# Recognition of a Cupin Domain by a Nanobody: The Contribution of Individual Side Chains

The target is a cupin domain-containing protein from Pseudomonadota, and the binder is a nanobody; residues are numbered sequentially along each chain.

Target sequence: MNTTLSDTSAVADGLPHTTMTRAGTQPSMAGPSGFFTRLVRVDPLFPANENINASGAYVTFEPGARSAWHTHPCGQHLVVTSGVGLTQEWGKPVQEIRPGDVIWCPPGVKHWHGAAPGTAMTHLAITGTTAHGKNVEWLEKVSDEQYNAR

Starting binder sequence: QVQLQESGGGLVQAGGSLRLSCAASGGTFKFTVEGWFRQAPGKEREFVAASYFNNILLYYADSVRGRFTISRDNAKNTVYLEMNSLKPEDTAVYYCAASRKASDGGEQDSTLDFWGQGTQVTVSS

Modelled complex:
Amino acid sequence: MNTTLSDTSAVADGLPHTTMTRAGTQPSMAGPSGFFTRLVRVDPLFPANENINASGAYVTFEPGARSAWHTHPCGQHLVVTSGVGLTQEWGKPVQEIRPGDVIWCPPGVKHWHGAAPGTAMTHLAITGTTAHGKNVEWLEKVSDEQYNAR
Amino acid sequence: QVQLQESGGGLVQAGGSLRLSCAASGGTFKFTVEGWFRQAPGKEREFVAASYFNNILLYYADSVRGRFTISRDNAKNTVYLEMNSLKPEDTAVYYCAASRKASDGGEQDSTLDFWGQGTQVTVSS
């Protein structure tokens, strides 16, 4: 019986290969109520790895929904994909964000993001990660007064 | 059967630090949810921290916000809880828990499939 030579396709298992995660095959989750106001849906995309030290997820906010105030030790990019959103840096006015906008949240900057009052919003979040795996510091919730300040 | 084992507990003075470890053995190590819970004497077990999808999403209870960090060493298949600025009210038995299923309630203990035996953390004043 000659089995060793015919199984050479399995030898490539020691080499890197591309992978594909099909849309709709990863479970989604509701954003925990301790860190979001109103309804938020989080759809994971990819974890950080040793070469690209950032994770990715889509986050969908129902009208009026938003994150708590927070910071990212290694920063975060947001790319709005649908709807009308709002973002605010601590000490600055609320800003409207729209599909195609790219927001860079530098390390240590206290901010929040969410949907406008009348429409849902979805953004891609690409979040940097420390060498020890930390990517966020959650702070207090955004009050209705803060959310509605214009 | 998958087994989770905590280590790293002990006695520490207020303001001190500890790192808890949770090692998985006996089965599949791909968990979608990994978390830490704690139970003080006479109290219900409460959520401390969770990591979803290998650190894509991280969550912490208000009581530990800014002081505790959940992390993972993928090479060792080990989850950690870094505890800094410890307070006497952090005294509890700490449990790691995990699930292979995604869950909207990873911060609730009823949704997690695998649990460790617990490790005691005592913070003296």
């Amino acid at each position: 019986m000659n089995t060793t030579l015919s199984d050479t396709s399995a030898v490539a298992d020691g080499l890197p290969h591309t992978t594909m995660t099909r849309a709709g095959t990863q479970p989604s989750m509701a954003g925990p109520s301790g860190f979001f106001t109103r309804l938020v849906r989080v759809d994971p995309l990819f974890p950080a790895n040793e070469n690209i030290n950032a994770s990715g997820a889509y986050v969908t906010f129902e009208p009026g929904a938003r994150s708590a105030w927070h910071t990212h030790p290694c920063g975060q990019h947001l790319v709005v994909t649908s709807g009308v959103g709002l973002t605010q840096e601590w000490g600055k006015p609320v800003q409207e964000i729209r599909p195609g906008d790219v927001i860079w949240c530098p390390p240590g900057v206290k901010h929040w993001h969410g949907a406008a009052p009348g429409t849902a919003m979805t953004h891609l979040a690409i979040t940097g990660t420390t060498a020890h795996g930390k990517n966020v510091e959650w702070l207090e919730k955004v009050s209705d007064e803060q959310y509605n300040a214009r | 059967q998958v087994q989770l084992q905590e280590s790293g507990g002990g006695l520490v003075q207020a303001g001190g630090s500890l790192r808890l470890s949770c090692a998985a053995s006996g089965g599949t190590f791909k968990f979608t949810v990994e978390g830490w819970f704690r139970q003080a004497p006479g109290k219900e077990r409460e959520f401390v921290a969770a990591s979803y999808f290998n650190n894509i999403l991280l969550y912490y209870a208000d009581s530990v916000r800014g002081r505790f960090t959940i992390s993972r060493d993928n090479a060792k298949n080990t989850v950690y809880l870094e505890m800094n600025s410890l307070k006497p009210e952090d005294t509890a038995v700490y449990y790691c828990a995990a699930s292979r299923k995604a869950s909207d309630g990873g911060e609730q203990d009823s949704t997690l499939d695998f649990w460790g035996q617990g490790t005691q953390v005592t913070v003296s004043s």

Structures and outcomes alike are computed: what is given is a predicted change in binding, never a measured one.

## CDR2 position 52

The first variant carried one substitution in CDR2, Y52R. We would expect its binding to be much weaker than the parent's, so the parent was kept. In the parent, Tyr52 lay against the target's Met29. The model gave Arg52 no dependable placement, so its new contacts cannot be read. A likely reason is that a charged side chain replaced an aromatic one beside an apolar methionine.

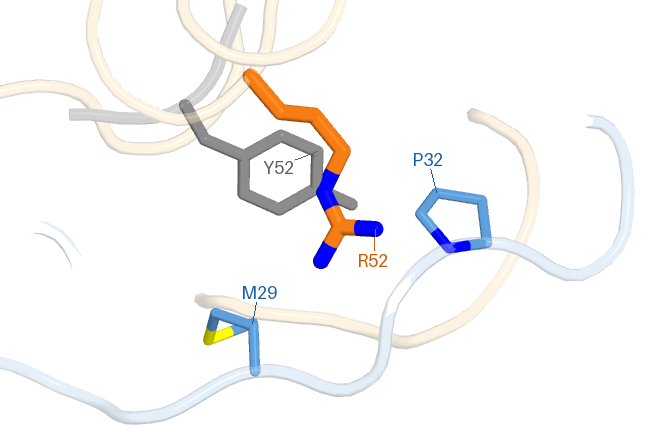
Close-up of Y52R with the target's Met29 and Pro32; the old side chain is gray, the new one orange and the target blue. Only one of the repeated predictions is pictured each time, with dashes for its possible hydrogen bonds; some don't hold up in repeat predictions, and the text doesn't count them.

## CDR1 and CDR3 around Pro27 and Pro32

The next variant combined T32Y in CDR1, Y52F in CDR2, and A102P and G106F in CDR3. Variant versus parent: the variant was predicted to bind tighter, and it became the new parent. Thr32 had made no steady target contact, whereas Tyr32 lay against the target's Pro27. Phe52 kept the contact with Met29, and Pro102 kept Ala102's contact with Pro27. Gly106 had touched nothing steadily; Phe106 reached Pro32. The added apolar and aromatic surface probably helped, though the four contributions cannot be separated.

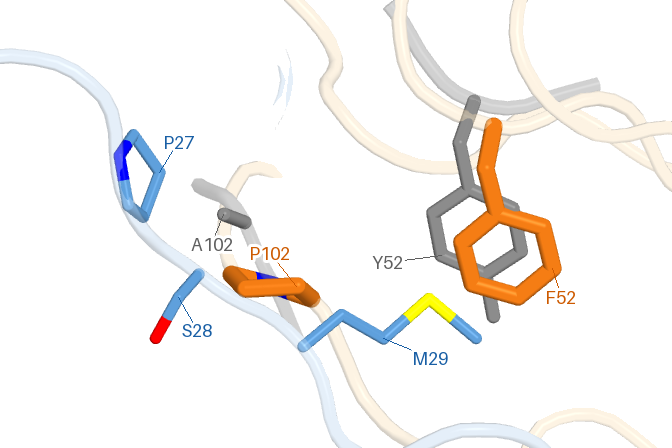
Close-up of A102P and Y52F with the target's Pro27, Ser28 and Met29.

A single CDR1 substitution followed, F31I. The predicted call: better, and the variant was carried forward. Neither Phe31 nor Ile31 made a steady contact with the target, so the contacts do not explain the gain.

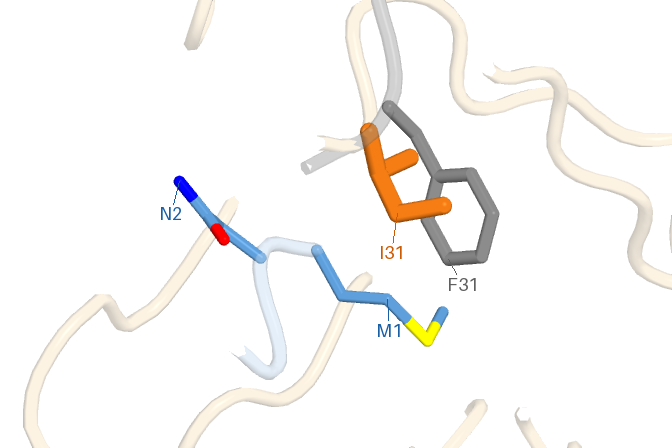
Close-up of F31I with the target's Met1 and Asn2.

## The apolar center of CDR2

The next variant changed only Ile56, in CDR2, by I56M. For this variant we would expect binding to be much weaker than the parent's, which was retained. Met56 still touched the target's Pro44, Phe46 and Pro47, as Ile56 had, and its backbone gained a hydrogen bond to Asn135. Elsewhere, the backbone hydrogen bond from Gly66 to Glu137 disappeared, as did Phe106's contact with Met29. Those losses may account for part of the result; the local contacts do not.

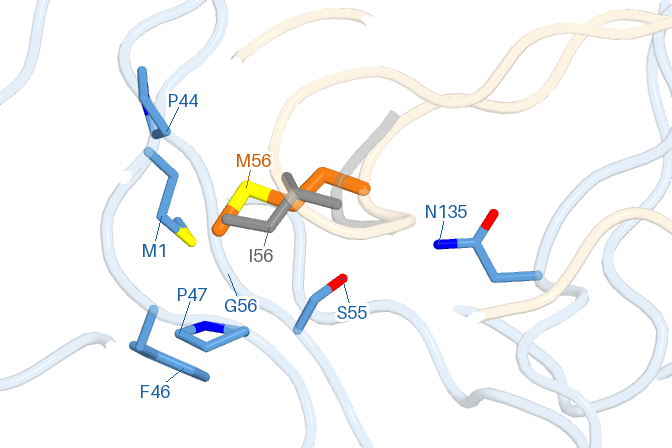
Close-up of I56M with target residues including Pro44, Phe46, Pro47 and Asn135.

Four substitutions were then made together: Y32L in CDR1, and F53V, L58I and Y59T in CDR2. Variant versus parent: the variant was predicted to bind far more weakly, and the parent stayed. In the parent, Tyr32 met Pro27, and Phe53 met Met29 and Pro44. Leu58 touched Lys134 and Asn135, with a backbone hydrogen bond to Trp138, while Tyr59 lay against Pro32, Phe35 and Trp138. None of the four new side chains was reliably placed. Three aromatic side chains were lost at once, a plausible cause, but no single substitution can be blamed.

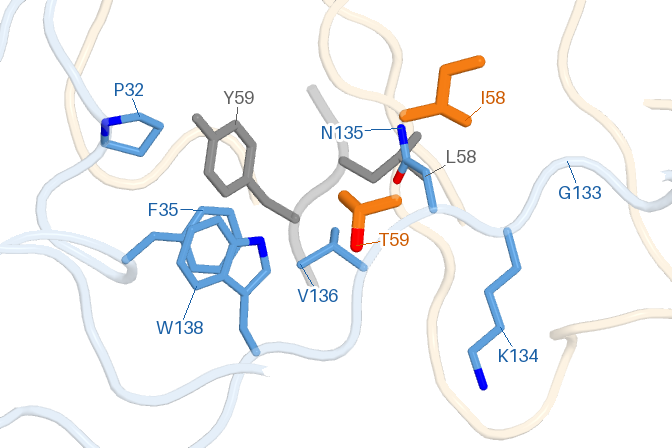
Close-up of L58I and Y59T with target residues including Pro32, Phe35, Lys134 and Trp138.

Tyr59 was next replaced alone, by Y59D. The predicted call: far worse, with the parent unchanged. Asp59 formed a salt bridge with the target's Lys134, but the contacts with Pro32, Phe35 and Trp138 were gone and the binder adopted a different pose. The new charge pair apparently did not make up for the lost aromatic surface.

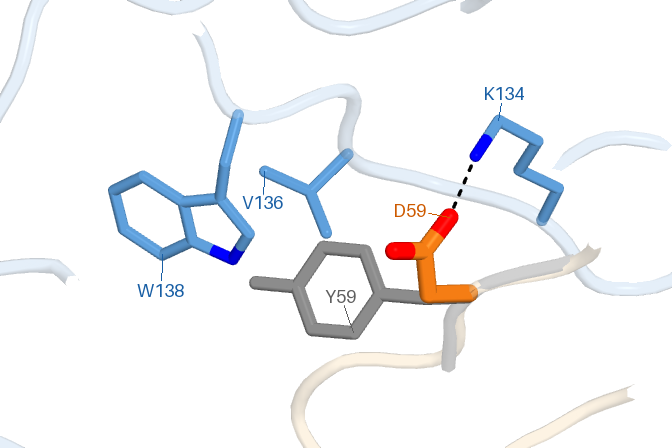
Close-up of Y59D, the old binder laid onto the new pose, with the target's Lys134, Val136 and Trp138.

## CDR2 and CDR3 between Met29 and Asn135

This variant joined F29S in CDR1, F53A and L58T in CDR2, and D104S in CDR3. We would expect its binding to be weaker than the parent's, and it was not adopted. Ala53 still touched Met29 and Pro44, but with a much smaller side chain. Thr58 kept the backbone hydrogen bond to Trp138 and lost the contacts with Lys134 and Asn135. Asp104 had only grazed the target, and Ser104 made no steady contact; position 29 had none before or after. The pose shifted: Leu57 exchanged Val42 for Pro32, Ile56 lost Pro47 and Tyr59 lost Trp138. The reduced apolar surface at position 53 may have contributed, but the substitutions were not separated.

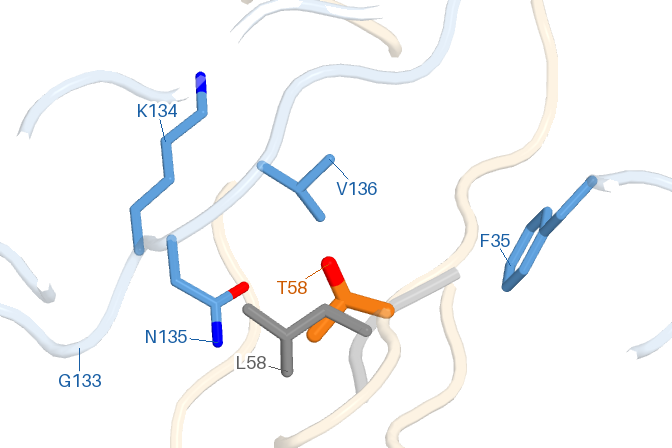
Close-up of L58T with target residues including Phe35, Lys134 and Asn135.

Position 53 was then tested alone with F53M. Variant versus parent: the variant was predicted to bind far more weakly, and the parent stood. Phe53 had rested against the target's Met29 and Pro44, while Met53 received no trustworthy placement. Methionine is also apolar, so loss of the aromatic ring is the likelier explanation.

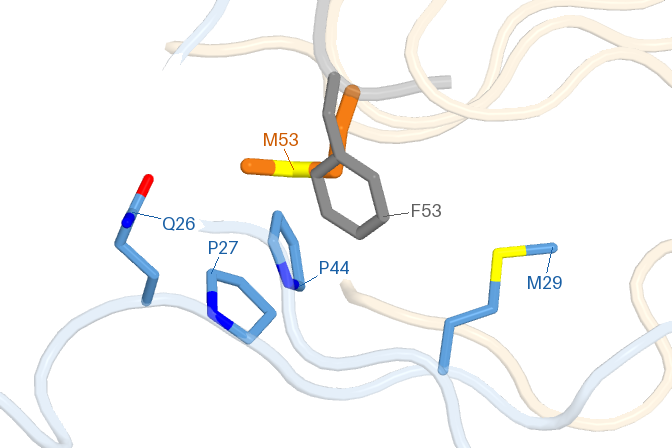
Close-up of F53M with the target's Gln26, Pro27, Met29 and Pro44.

The following variant paired L58T in CDR2 with D104S and G105D in CDR3. The predicted call: better, and this became the parent. Thr58 again kept its backbone hydrogen bond to Trp138 while giving up contacts with Lys134 and Asn135. Ser104 now touched Ala30 and Pro32; position 105 made no steady contact in either form. In the framework, Arg65 gained a salt bridge with Glu137, while Gly66 lost its backbone hydrogen bond to that residue and Ser71 lost one to the backbone of His132. The new pairing of opposite charges may have favored the variant. L58T and D104S had also been present in the weaker variant with F29S and F53A, so their effect appears to depend on what accompanies them.

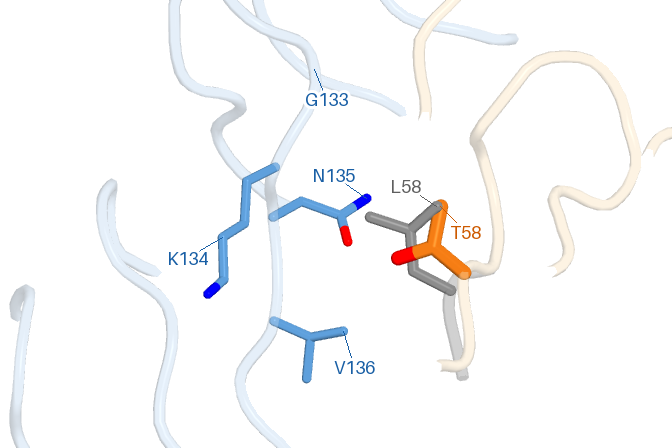
Close-up of L58T with the target's Gly133, Lys134, Asn135 and Val136.

## CDR2 with its CDR1 and CDR3 neighbors

Four substitutions came next: Y32I in CDR1, N55E and I56H in CDR2, and S104N in CDR3. We would expect this variant's binding to be much weaker than the parent's, which remained in place. The parent's Asn55 side chain hydrogen-bonded to the backbone of Gly133, and its backbone to Asn135. Ile56 sat against Pro44, Phe46 and Pro47, Tyr32 against Pro27, and Ser104 against Ala30 and Pro32. The replacements could not be placed with confidence. Putting polar histidine in Ile56's apolar surroundings is one plausible fault among four changes.

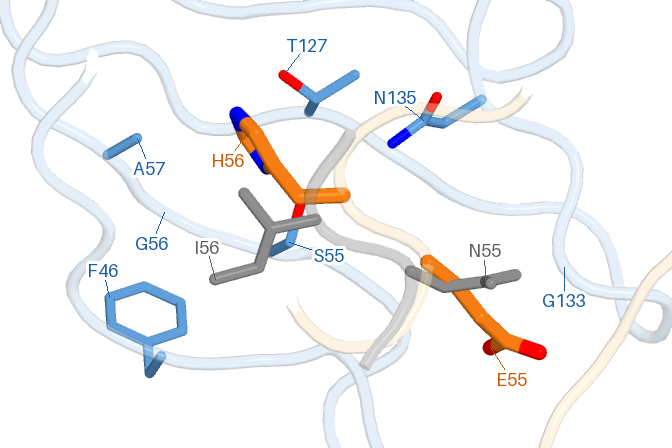
Close-up of I56H and N55E with target residues including Phe46, Gly133 and Asn135.

Another variant combined Y32F in CDR1, L57Y in CDR2 and S104T in CDR3. Variant versus parent: the variant was predicted to bind far more weakly, and the parent was kept. Tyr32 had touched Pro27, Leu57 Val42, and Ser104 Ala30 and Pro32; the modelled positions of their replacements were too uncertain to interpret. Tyrosine's bulk at position 57 may have been a problem, but the three effects remain entangled.

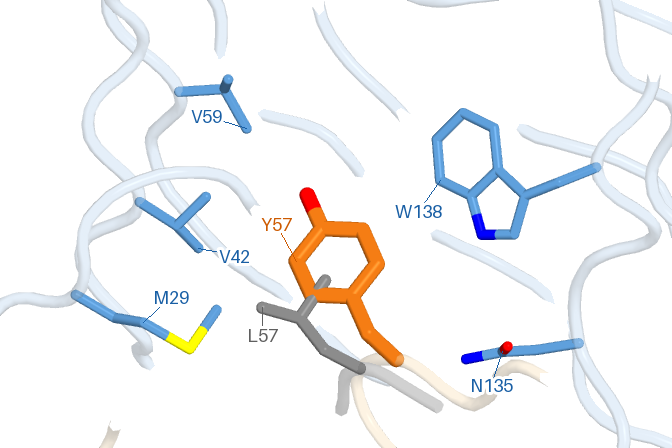
Close-up of L57Y with target residues including Met29, Val42 and Trp138.

Leu57 was then changed alone, by L57M. The predicted call: better, and the variant was adopted. Met57 kept the contact with Val42, while Ile56 lost its backbone hydrogen bond to Asn135. The listed contacts do not explain the gain.

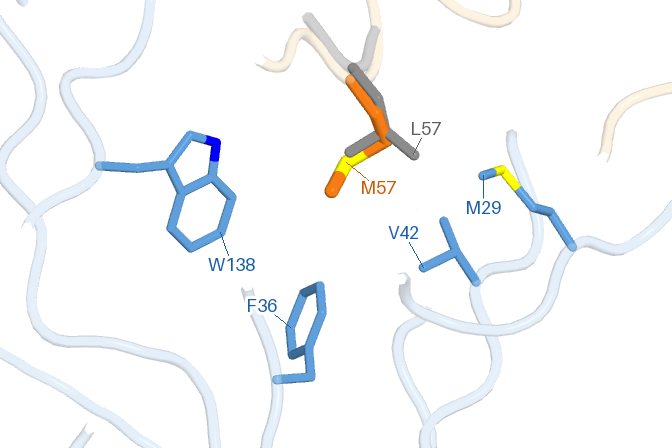
Close-up of L57M with the target's Met29, Phe36, Val42 and Trp138.

## Tyr59 and the CDR3 tip

The next variant contained G27L in CDR1, and N54Q and Y59L in CDR2. We would expect its binding to be much weaker than the parent's, so the parent continued. Position 27 had no steady contact in either form, and Gln54 kept Asn54's contact with Pro47. Leu59 still met Pro32 and Phe35 but lost Trp138. The pose shifted, Thr58 lost its hydrogen bonds to Asn135 and Trp138, and Arg65 moved off Glu137, though Met57 gained Pro32. Loss of the aromatic ring at position 59 is a plausible contributor, not an isolated cause.

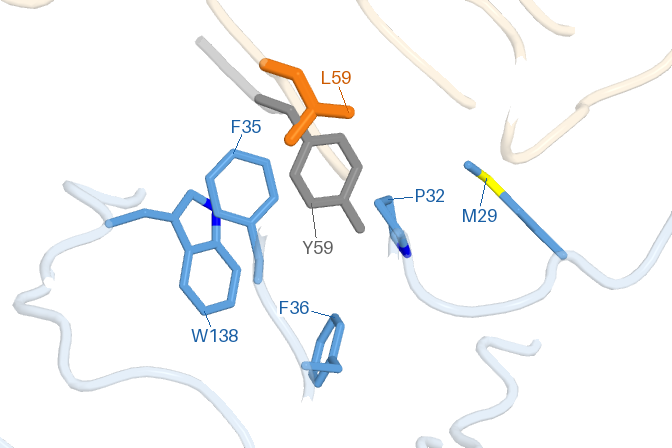
Close-up of Y59L with target residues including Pro32, Phe35 and Trp138.

CDR3 was altered next by P102W and S103V, together with G27N in CDR1. Variant versus parent: the variant was predicted to bind far more weakly, and was set aside. Pro102 had lain against Pro27 and Met29, Ser103 had made only slight contact with Met29, and Gly27 had made none that was steady. No replacement had a dependable position. Tryptophan's much greater size may have been hard to accommodate.

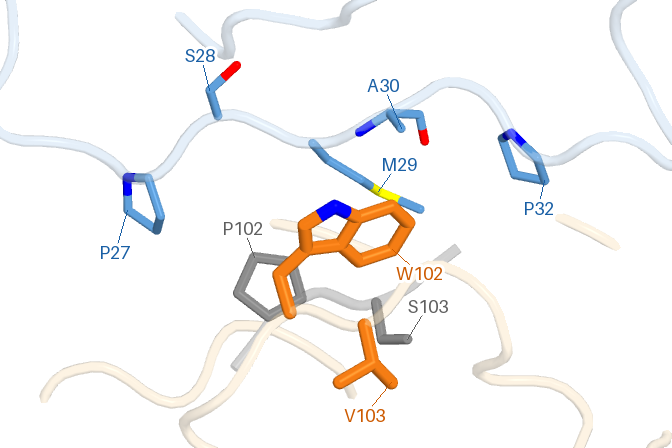
Close-up of P102W and S103V, the variant laid onto the earlier pose, with the target's Pro27 to Pro32 region.

## CDR1 and the aromatic contacts

The next variant brought together I31E and Y32N in CDR1, F53L in CDR2 and F106I in CDR3. The predicted call: far worse, leaving the parent as it was. Tyr32 had touched Pro27; Phe53 had met Pro27, Met29 and Pro44; Phe106 had met Met29 and Pro32. Ile31 had no steady contact. The new side chains could not be located reliably. Removing three aromatic rings probably hurt, although I31E also introduced a charge.

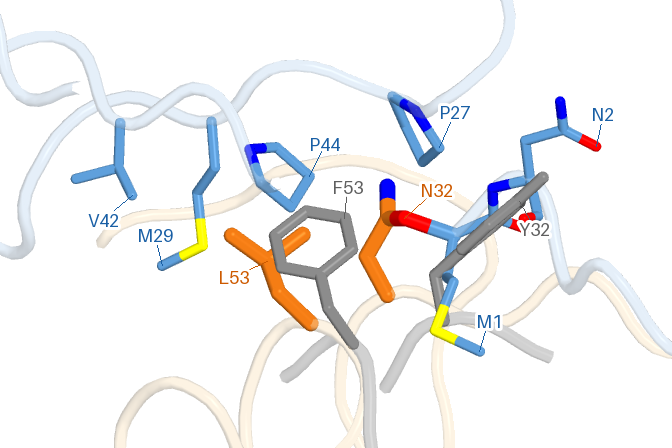
Close-up of F53L and Y32N with target residues including Pro27, Met29 and Pro44.

Three substitutions in CDR1 followed: T28F, K30V and E34T. For this variant we would expect binding to be weaker than the parent's, and the parent was retained. None of the original side chains made a steady contact. Phe28 made none either, Val30 only brushed the target's Thr3, and Thr34 touched Met1. Ile56 regained its backbone hydrogen bond to Asn135, while Thr58 lost its own bond to that residue. The new contacts brought no predicted benefit, and the contacts do not settle why.

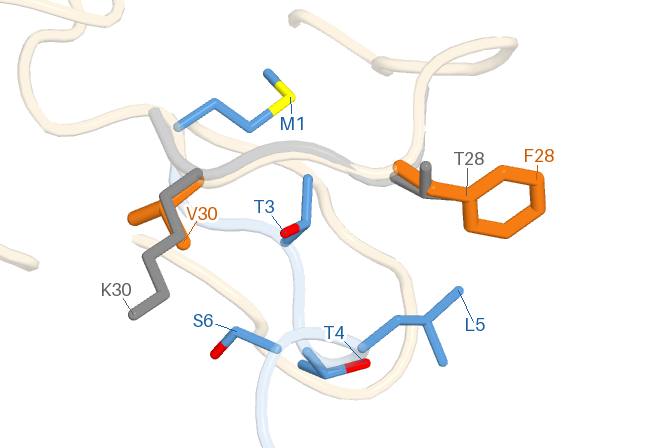
Close-up of K30V and T28F with target residues including Met1 and Thr3.

## The final complex

The best design was therefore the L57M variant, with all the substitutions adopted before it. It was predicted to bind far more tightly than the starting design.

Final binder sequence: QVQLQESGGGLVQAGGSLRLSCAASGGTFKIYVEGWFRQAPGKEREFVAASFFNNIMTYYADSVRGRFTISRDNAKNTVYLEMNSLKPEDTAVYYCAASRKPSSDFEQDSTLDFWGQGTQVTVSS

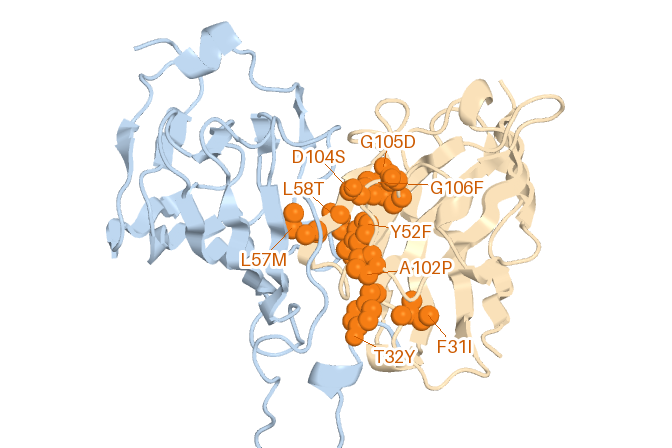
The whole final complex, with the target pale blue, the binder pale orange and the side chains that differ from the start shown as orange spheres.

## What this target wants from a binder

The predictions favor an aromatic, largely apolar CDR2 against the target's Met29, Pro32, Pro44, Phe46, Pro47 and Trp138. Phenylalanine suited position 53: methionine alone was much weaker, and valine, alanine and leucine all appeared in weaker combinations. Tyrosine suited position 59: aspartate alone was much weaker despite its salt bridge, and threonine and leucine fared poorly in company. Position 52 favored an aromatic residue over arginine. Position 56 favored isoleucine over the similarly apolar methionine, so hydrophobicity alone was not enough. Position 57 favored methionine over leucine, while tyrosine there appeared only in a much weaker combination.

Around Pro27 and Pro32, the predictions favor Tyr32, Pro102 and Phe106, though these arrived together and their replacements were never tested singly. Thr58 and Ser104 are favored in the final setting, but not in every combination. Asn55, with its hydrogen bonds to Gly133 and Asn135, and Arg65, beside Glu137, seem worth keeping, though neither was tested alone.

What to avoid, on these predictions, is charge at positions 52 and 59, and trading Phe53 for a smaller or more flexible side chain. An added contact is not proof of a gain: new ones accompanied several weaker variants, while F31I and L57M were favored without adding any.